User: The target is a SinR family protein from Acinetobacter.

Target sequence: MAVYSITYDLIKTKDYEKLFKGIELISGGNWARPTASQWLISSTKTSAQVRDYLLGCIDTDDKLFVVEIKPDTWASWNISKNVESWFLKPSI

Starting minibinder: SLRELARWARGQPGNFNAMNLAQAQKRLSEAQEFLRMVDEEGDPDDDDTRQYRGMARFLIERAQERIRQLRAEAGSSSSQ

Co-folded model of the target and the binder:
């Protein structure tokens, strides 16, 4: 299991609902949102596999970035307790 | 403000599949309130407003789907 941060910039259509449904599906419902524009997911897939799946949810001129977050190297400020607990929970 | 709405809406992690009926109904009510606030207070020309509306709609649909699943499970077990 790996934790990925997913960030995006939707340019023309801006179908955020479609993207969010895609993220929920690829994560198997195991996600958290530290900020309005950032999603964290737990997944057995690679960053490339996550990217490739989500490409079907966005337009060709949209931007998408998927990066693995190491569990012990992050820091946060003013993030909800539930999201912070999600960060600290071992992904199995 | 929209930032306050976004912070308020960033609640539970994605755990819909673990929710019981009462939890799912509460999440639906919260998501519907979020959509109402986005519609009343958001600048319709602002990209952030579009993103918040998309989030609210996503959460509403997820909660409704969970409720349907739970009601179907209850009806299935008692439908003999």

Every structure and binding outcome here comes from prediction rather than measurement.

Judge the binder's F58→H variant: does binding to the target drop?

Expert: Yes, predicted binding drops sharply. F58, on the binder's third helix, lies against the target's F20, K21, E24, W31 and W39. Histidine is smaller and more polar, probably a poor match for this largely aromatic patch, though the variant cannot be placed reliably enough to read its contacts. The starting design remains the current lead.

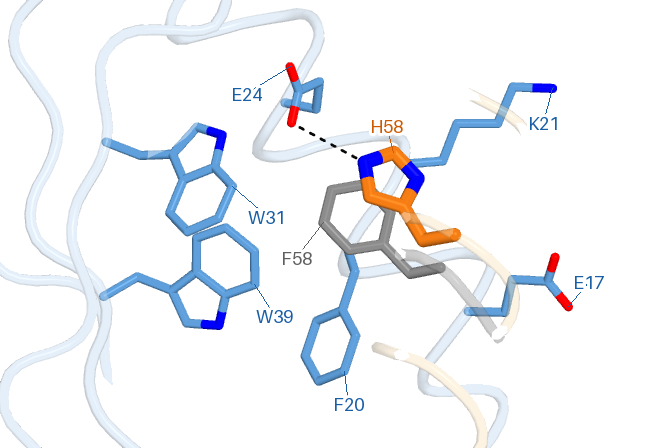
F58→H, with the old side chain in gray, the new one in orange, and target residues including F20, W31 and W39 in blue. Only one of the repeated predictions is pictured each time, with dashes for its possible hydrogen bonds; the description keeps to bonds found in a majority of the models.

User: Does F58→Y weaken binding?

Expert: Yes, it is predicted to weaken it greatly, and F58 stays. Again, no reliable bound arrangement emerges. Tyrosine adds only a hydroxyl, which suggests that the site lacks either room or a hydrogen-bond partner at the ring's tip.

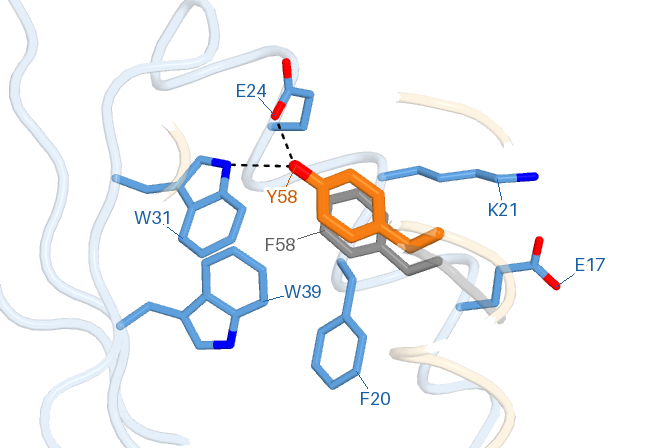
F58→Y beside target F20, K21, E24, W31 and W39.

User: Would you expect Y52→E to destabilise the binder–target complex?

Expert: No, the complex is likely stabilised, and this variant becomes the current lead. Both residues at this third-helix position only graze target A36. Elsewhere, binder M55 gains contact with target W31, and binder R57 forms a salt bridge with target E17. The benefit may be indirect, though a negative charge near target R33 could also help.

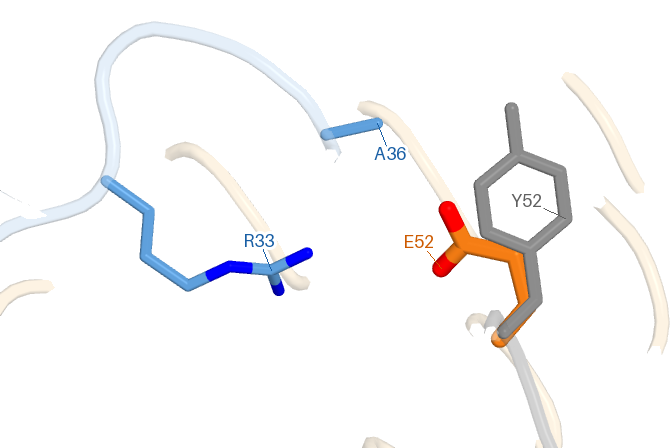
Y52→E with target R33 and A36.

User: How would F58→I change the binder's engagement with the target?

Expert: It weakens predicted engagement, so the current lead is unchanged. Isoleucine still touches target F20 and K21 and adds E17, but loses E24, W31 and W39. A short, branched hydrophobic group apparently cannot span the patch as the ring does.

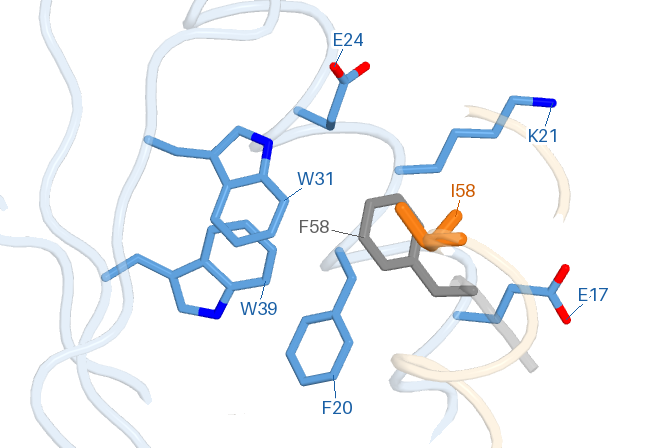
F58→I among target E17, F20, K21, W31 and W39.

User: Does P13→T render the binder less effective at binding the target?

Expert: No, it is predicted to be more effective, and the edit joins Y52→E in the current lead. In the loop after the first helix, threonine keeps proline's contacts with target A32, N82 and W86 and adds V83. Neighbouring binder Q12 now rests against target W31 and makes a backbone hydrogen bond with target R33, which also gains a salt bridge from binder E52. Removing proline's constraint may let the loop settle along the target.

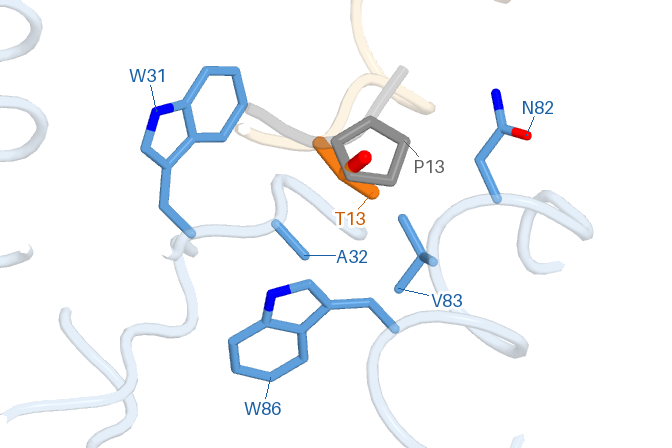
P13→T beside target A32, N82, V83 and W86.

User: Judge the M55→E variant: does binding drop?

Expert: Yes, computed binding falls steeply, so M55 stays. From the third helix, methionine reaches target F20, W31, R33 and W39. Glutamate loses both tryptophans and pairs with R33, while binder E52 loses its own bridge to that arginine. Binder Q51 gains a hydrogen bond to target A36's backbone, but placing a charge among aromatic rings probably costs much more.

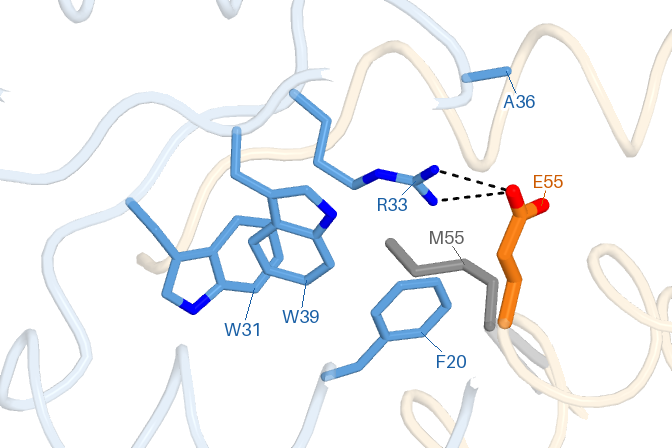
M55→E with target F20, W31, R33 and W39.

User: Does M55→G weaken binding?

Expert: Yes, modelled binding weakens, and the edit is set aside. Glycine only skims target F20 and R33 and reaches neither W31 nor W39. It likely leaves a gap where methionine covered nonpolar surface, and it may also loosen the helix.

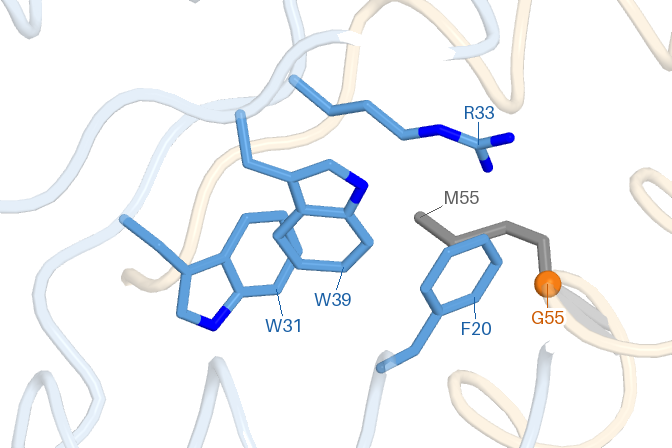
M55→G facing target F20, W31, R33 and W39.

User: Would you expect G14→L to destabilise the complex?

Expert: No, predicted stability stays about the same, and the current lead keeps G14. This loop position hydrogen-bonds to target W31 through its backbone either way. Leucine also leans on W31, and binder T13 gains a hydrogen bond to that residue's backbone. However, binder T13 slips off target V83 and binder D47 loses packing against target Y16, so gains and losses may cancel.

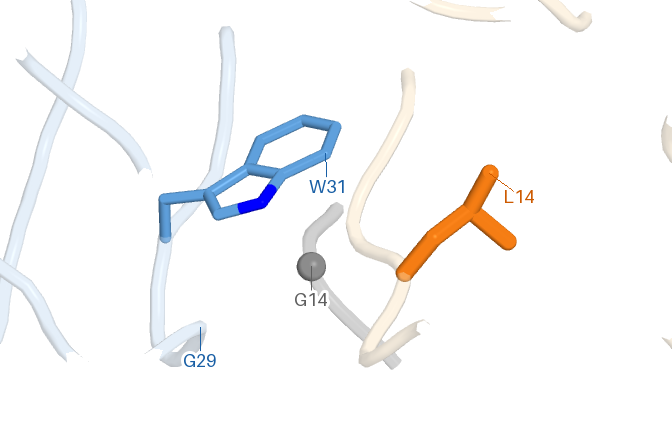
G14→L near target G29 and W31.

User: How would Q51→F change engagement with the target?

Expert: It greatly weakens predicted engagement, so Q51 is retained. This third-helix glutamine sits against target Y8 and Y16 and hydrogen-bonds to Y8. Phenylalanine touches both, plus F20, but cannot make that bond. Binder E52 also loses its bridge to target R33, and binder M55 loses target W31. The bulky ring seems to sacrifice a polar anchor while disturbing its neighbours.

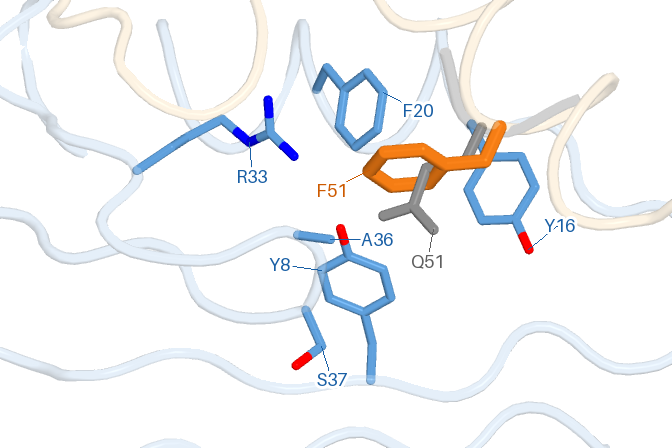
Q51→F among target Y8, Y16, F20 and R33.

User: Does E52→K render the binder less effective?

Expert: Yes, it is expected to bind less well, and E52 stays. Glutamate forms a salt bridge with target R33, whereas lysine finds no lasting contact and may be repelled by the arginine. A hydrogen bond from binder G11's backbone to target S80 also disappears.

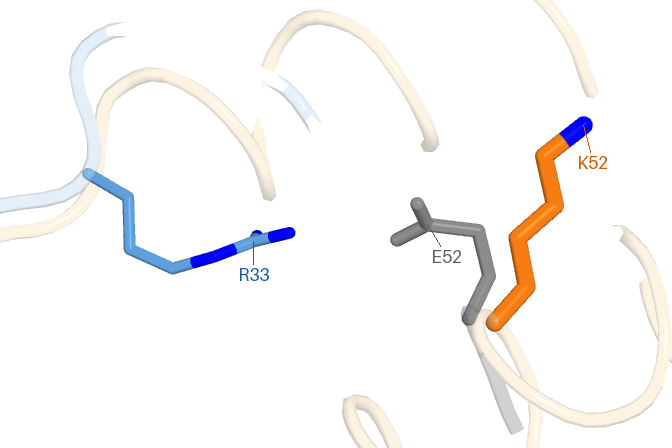
E52→K beside target R33.

User: Judge the R57→E variant: does binding drop?

Expert: No, predicted binding holds roughly steady, and the current lead keeps R57. On the third helix, arginine forms a salt bridge with target E17. Glutamate still touches E17 but brings two negative charges together. Binder R50 gains a hydrogen bond to the backbone of the target's T13, while binder D47 loses packing against target Y16. These contacts do not clearly explain why the reversal is tolerated.

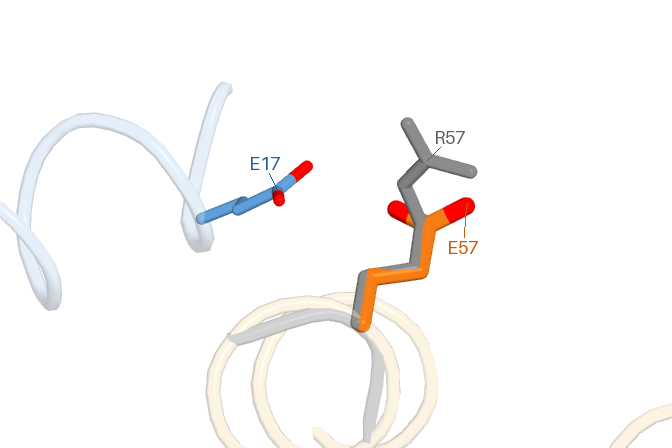
R57→E next to target E17.

User: Does the binder edit T13→I weaken binding?

Expert: No, modelled binding looks essentially unaffected, and T13 remains. Isoleucine meets the same target residues, A32, N82, V83 and W86. Both side chains branch close to the backbone, so shape may matter more here than threonine's hydroxyl.

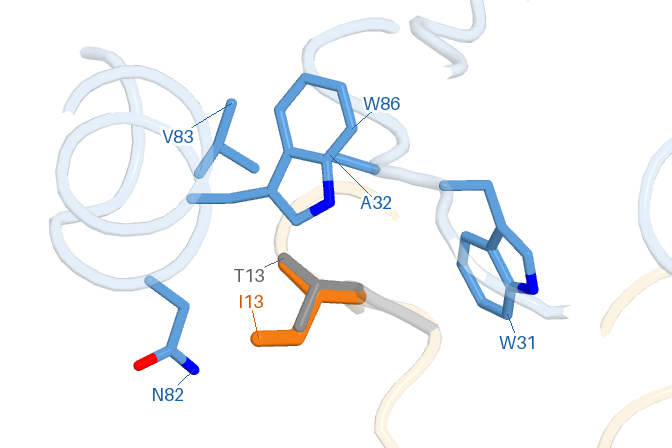
Binder T13→I with target A32, N82, V83 and W86.

User: Would you expect R50→I to destabilise the complex?

Expert: No, the complex is predicted to be more stable, and R50→I joins Y52→E and P13→T in the current lead. Arginine at this third-helix position touches target Y16, while isoleucine covers both Y16 and K14. Binder D47 gives up packing against those two, but binder Q51 gains contact with target F20 and a hydrogen bond to target R33. A compact nonpolar group plausibly suits the tyrosine ring and lysine's hydrocarbon stem, and it removes a positive charge near that lysine.

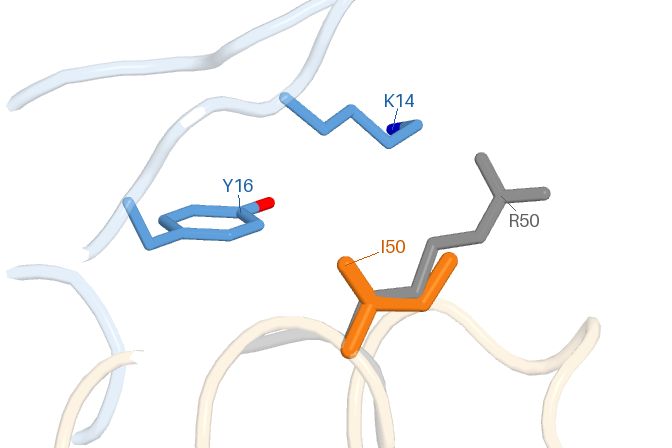
R50→I beside target K14 and Y16.

User: How would Q51→D change engagement?

Expert: It weakens computed engagement severely and is not adopted. Glutamine now hydrogen-bonds to target Y8 and R33 and nestles among Y8, Y16 and F20. Of those rings, the shorter aspartate reaches only Y16. It forms a salt bridge with R33, but binder E52 loses its own, so there is probably little to offset the missing contacts.

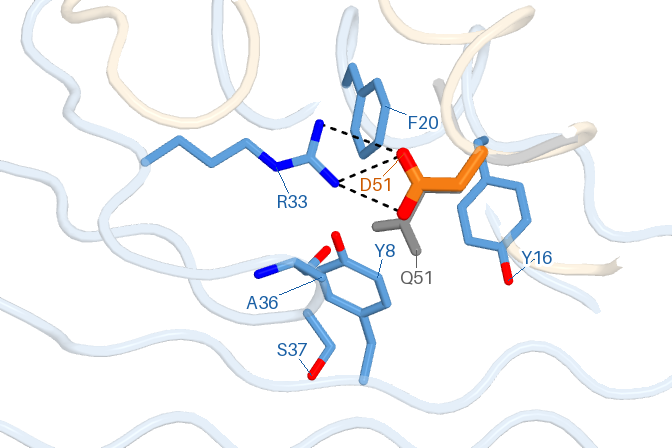
Q51→D with target Y8, Y16, F20 and R33.

User: Does G54→L render the binder less effective?

Expert: Yes, it is predicted to be far less effective, so G54 stays. This third-helix glycine lightly brushes target Y16, E17 and F20, and leucine contacts only Y16. Binder D47 loses its salt bridge to target K14, binder I50 shifts from K14 to the target's T13, and backbone hydrogen bonds from the first helix rearrange. Having no side chain here probably lets the helix approach closely.

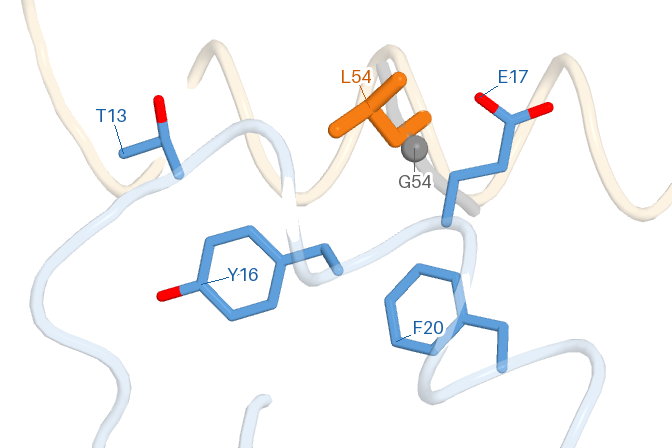
G54→L near target T13, Y16, E17 and F20.

User: Judge the L59→D variant: does binding drop?

Expert: Yes, predicted binding drops heavily, and L59 is kept. This third-helix leucine makes only glancing contact with target W31. Aspartate gains a salt bridge to target R33, but that arginine loses its hydrogen bond with binder Q51 and ends up near the like-charged binder R27. Binder G11 and Q12 also lose contacts with target N82 and W31, respectively. The new charge may pull R33 out of place, or leucine may support the binder's own fold.

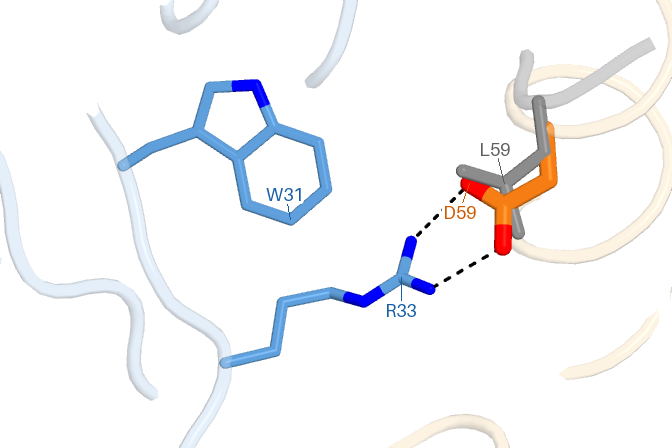
L59→D beside target W31 and R33.

User: Does F58→I weaken binding when made on the current lead, with T13 and I50 present?

Expert: Yes, and this time the predicted loss is large, so F58 stays. Isoleucine retains target F20 and K21 but again misses E24, W31 and W39. Binder D47 regains packing against target Y16, while binder I50 loses target K14. The intervening edits do not appear to compensate for the ring's reach.

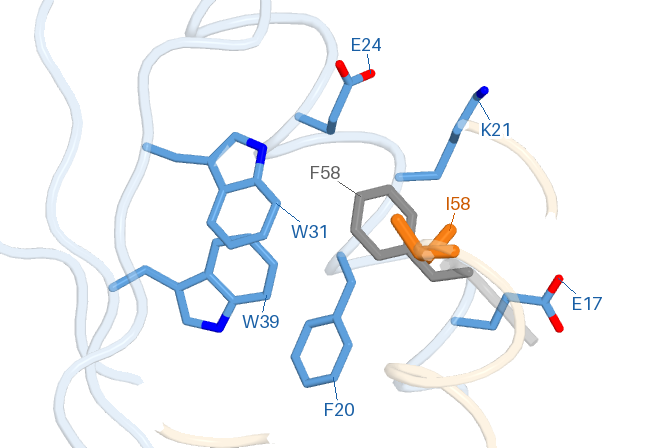
F58→I with target F20, K21, E24, W31 and W39.

User: Which design comes out best overall?

Expert: The one carrying P13→T, R50→I and Y52→E. It is predicted to bind far better than the starting design, and its interface is modelled with confidence.

Final sequence: SLRELARWARGQTGNFNAMNLAQAQKRLSEAQEFLRMVDEEGDPDDDDTIQERGMARFLIERAQERIRQLRAEAGSSSSQ

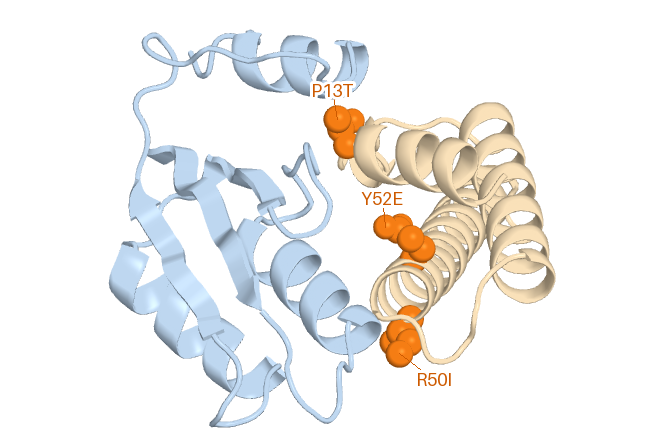
The whole final complex, with the target in pale blue, the binder in pale orange, and the side chains from P13→T, R50→I and Y52→E as orange spheres.

User: What does this target want from a binder?

Expert: The predictions favor a helix that lays nonpolar side chains across target F20, W31 and W39, with phenylalanine at binder position 58 and methionine at 55. Glycine at 54 appears to allow a close fit, and leucine at 59 is worth keeping despite little direct contact. Glutamine at 51 supplies hydrogen bonds to target Y8 and R33, isoleucine at 50 covers target K14 and Y16, and glutamate at 52 complements R33.

In the binder's loop, they favor backbone pairing from positions 12 and 14 to target R33 and W31, with threonine or isoleucine at 13. Leucine at 14 and a charge reversal at helix position 57 make little difference. Binder D47, E61 and R62 form salt bridges with target K14, K21 and E24, though no variant edits them.

The predictions disfavor a more polar ring or a shorter branched group at 58, an acid or glycine at 55, bulk at 54, a positive charge at 52, and trading the hydrogen bonds at 51 for a ring. They also disfavor acids at 51 and 59, which, like the one at 55, gain a salt bridge to target R33 while other contacts are lost.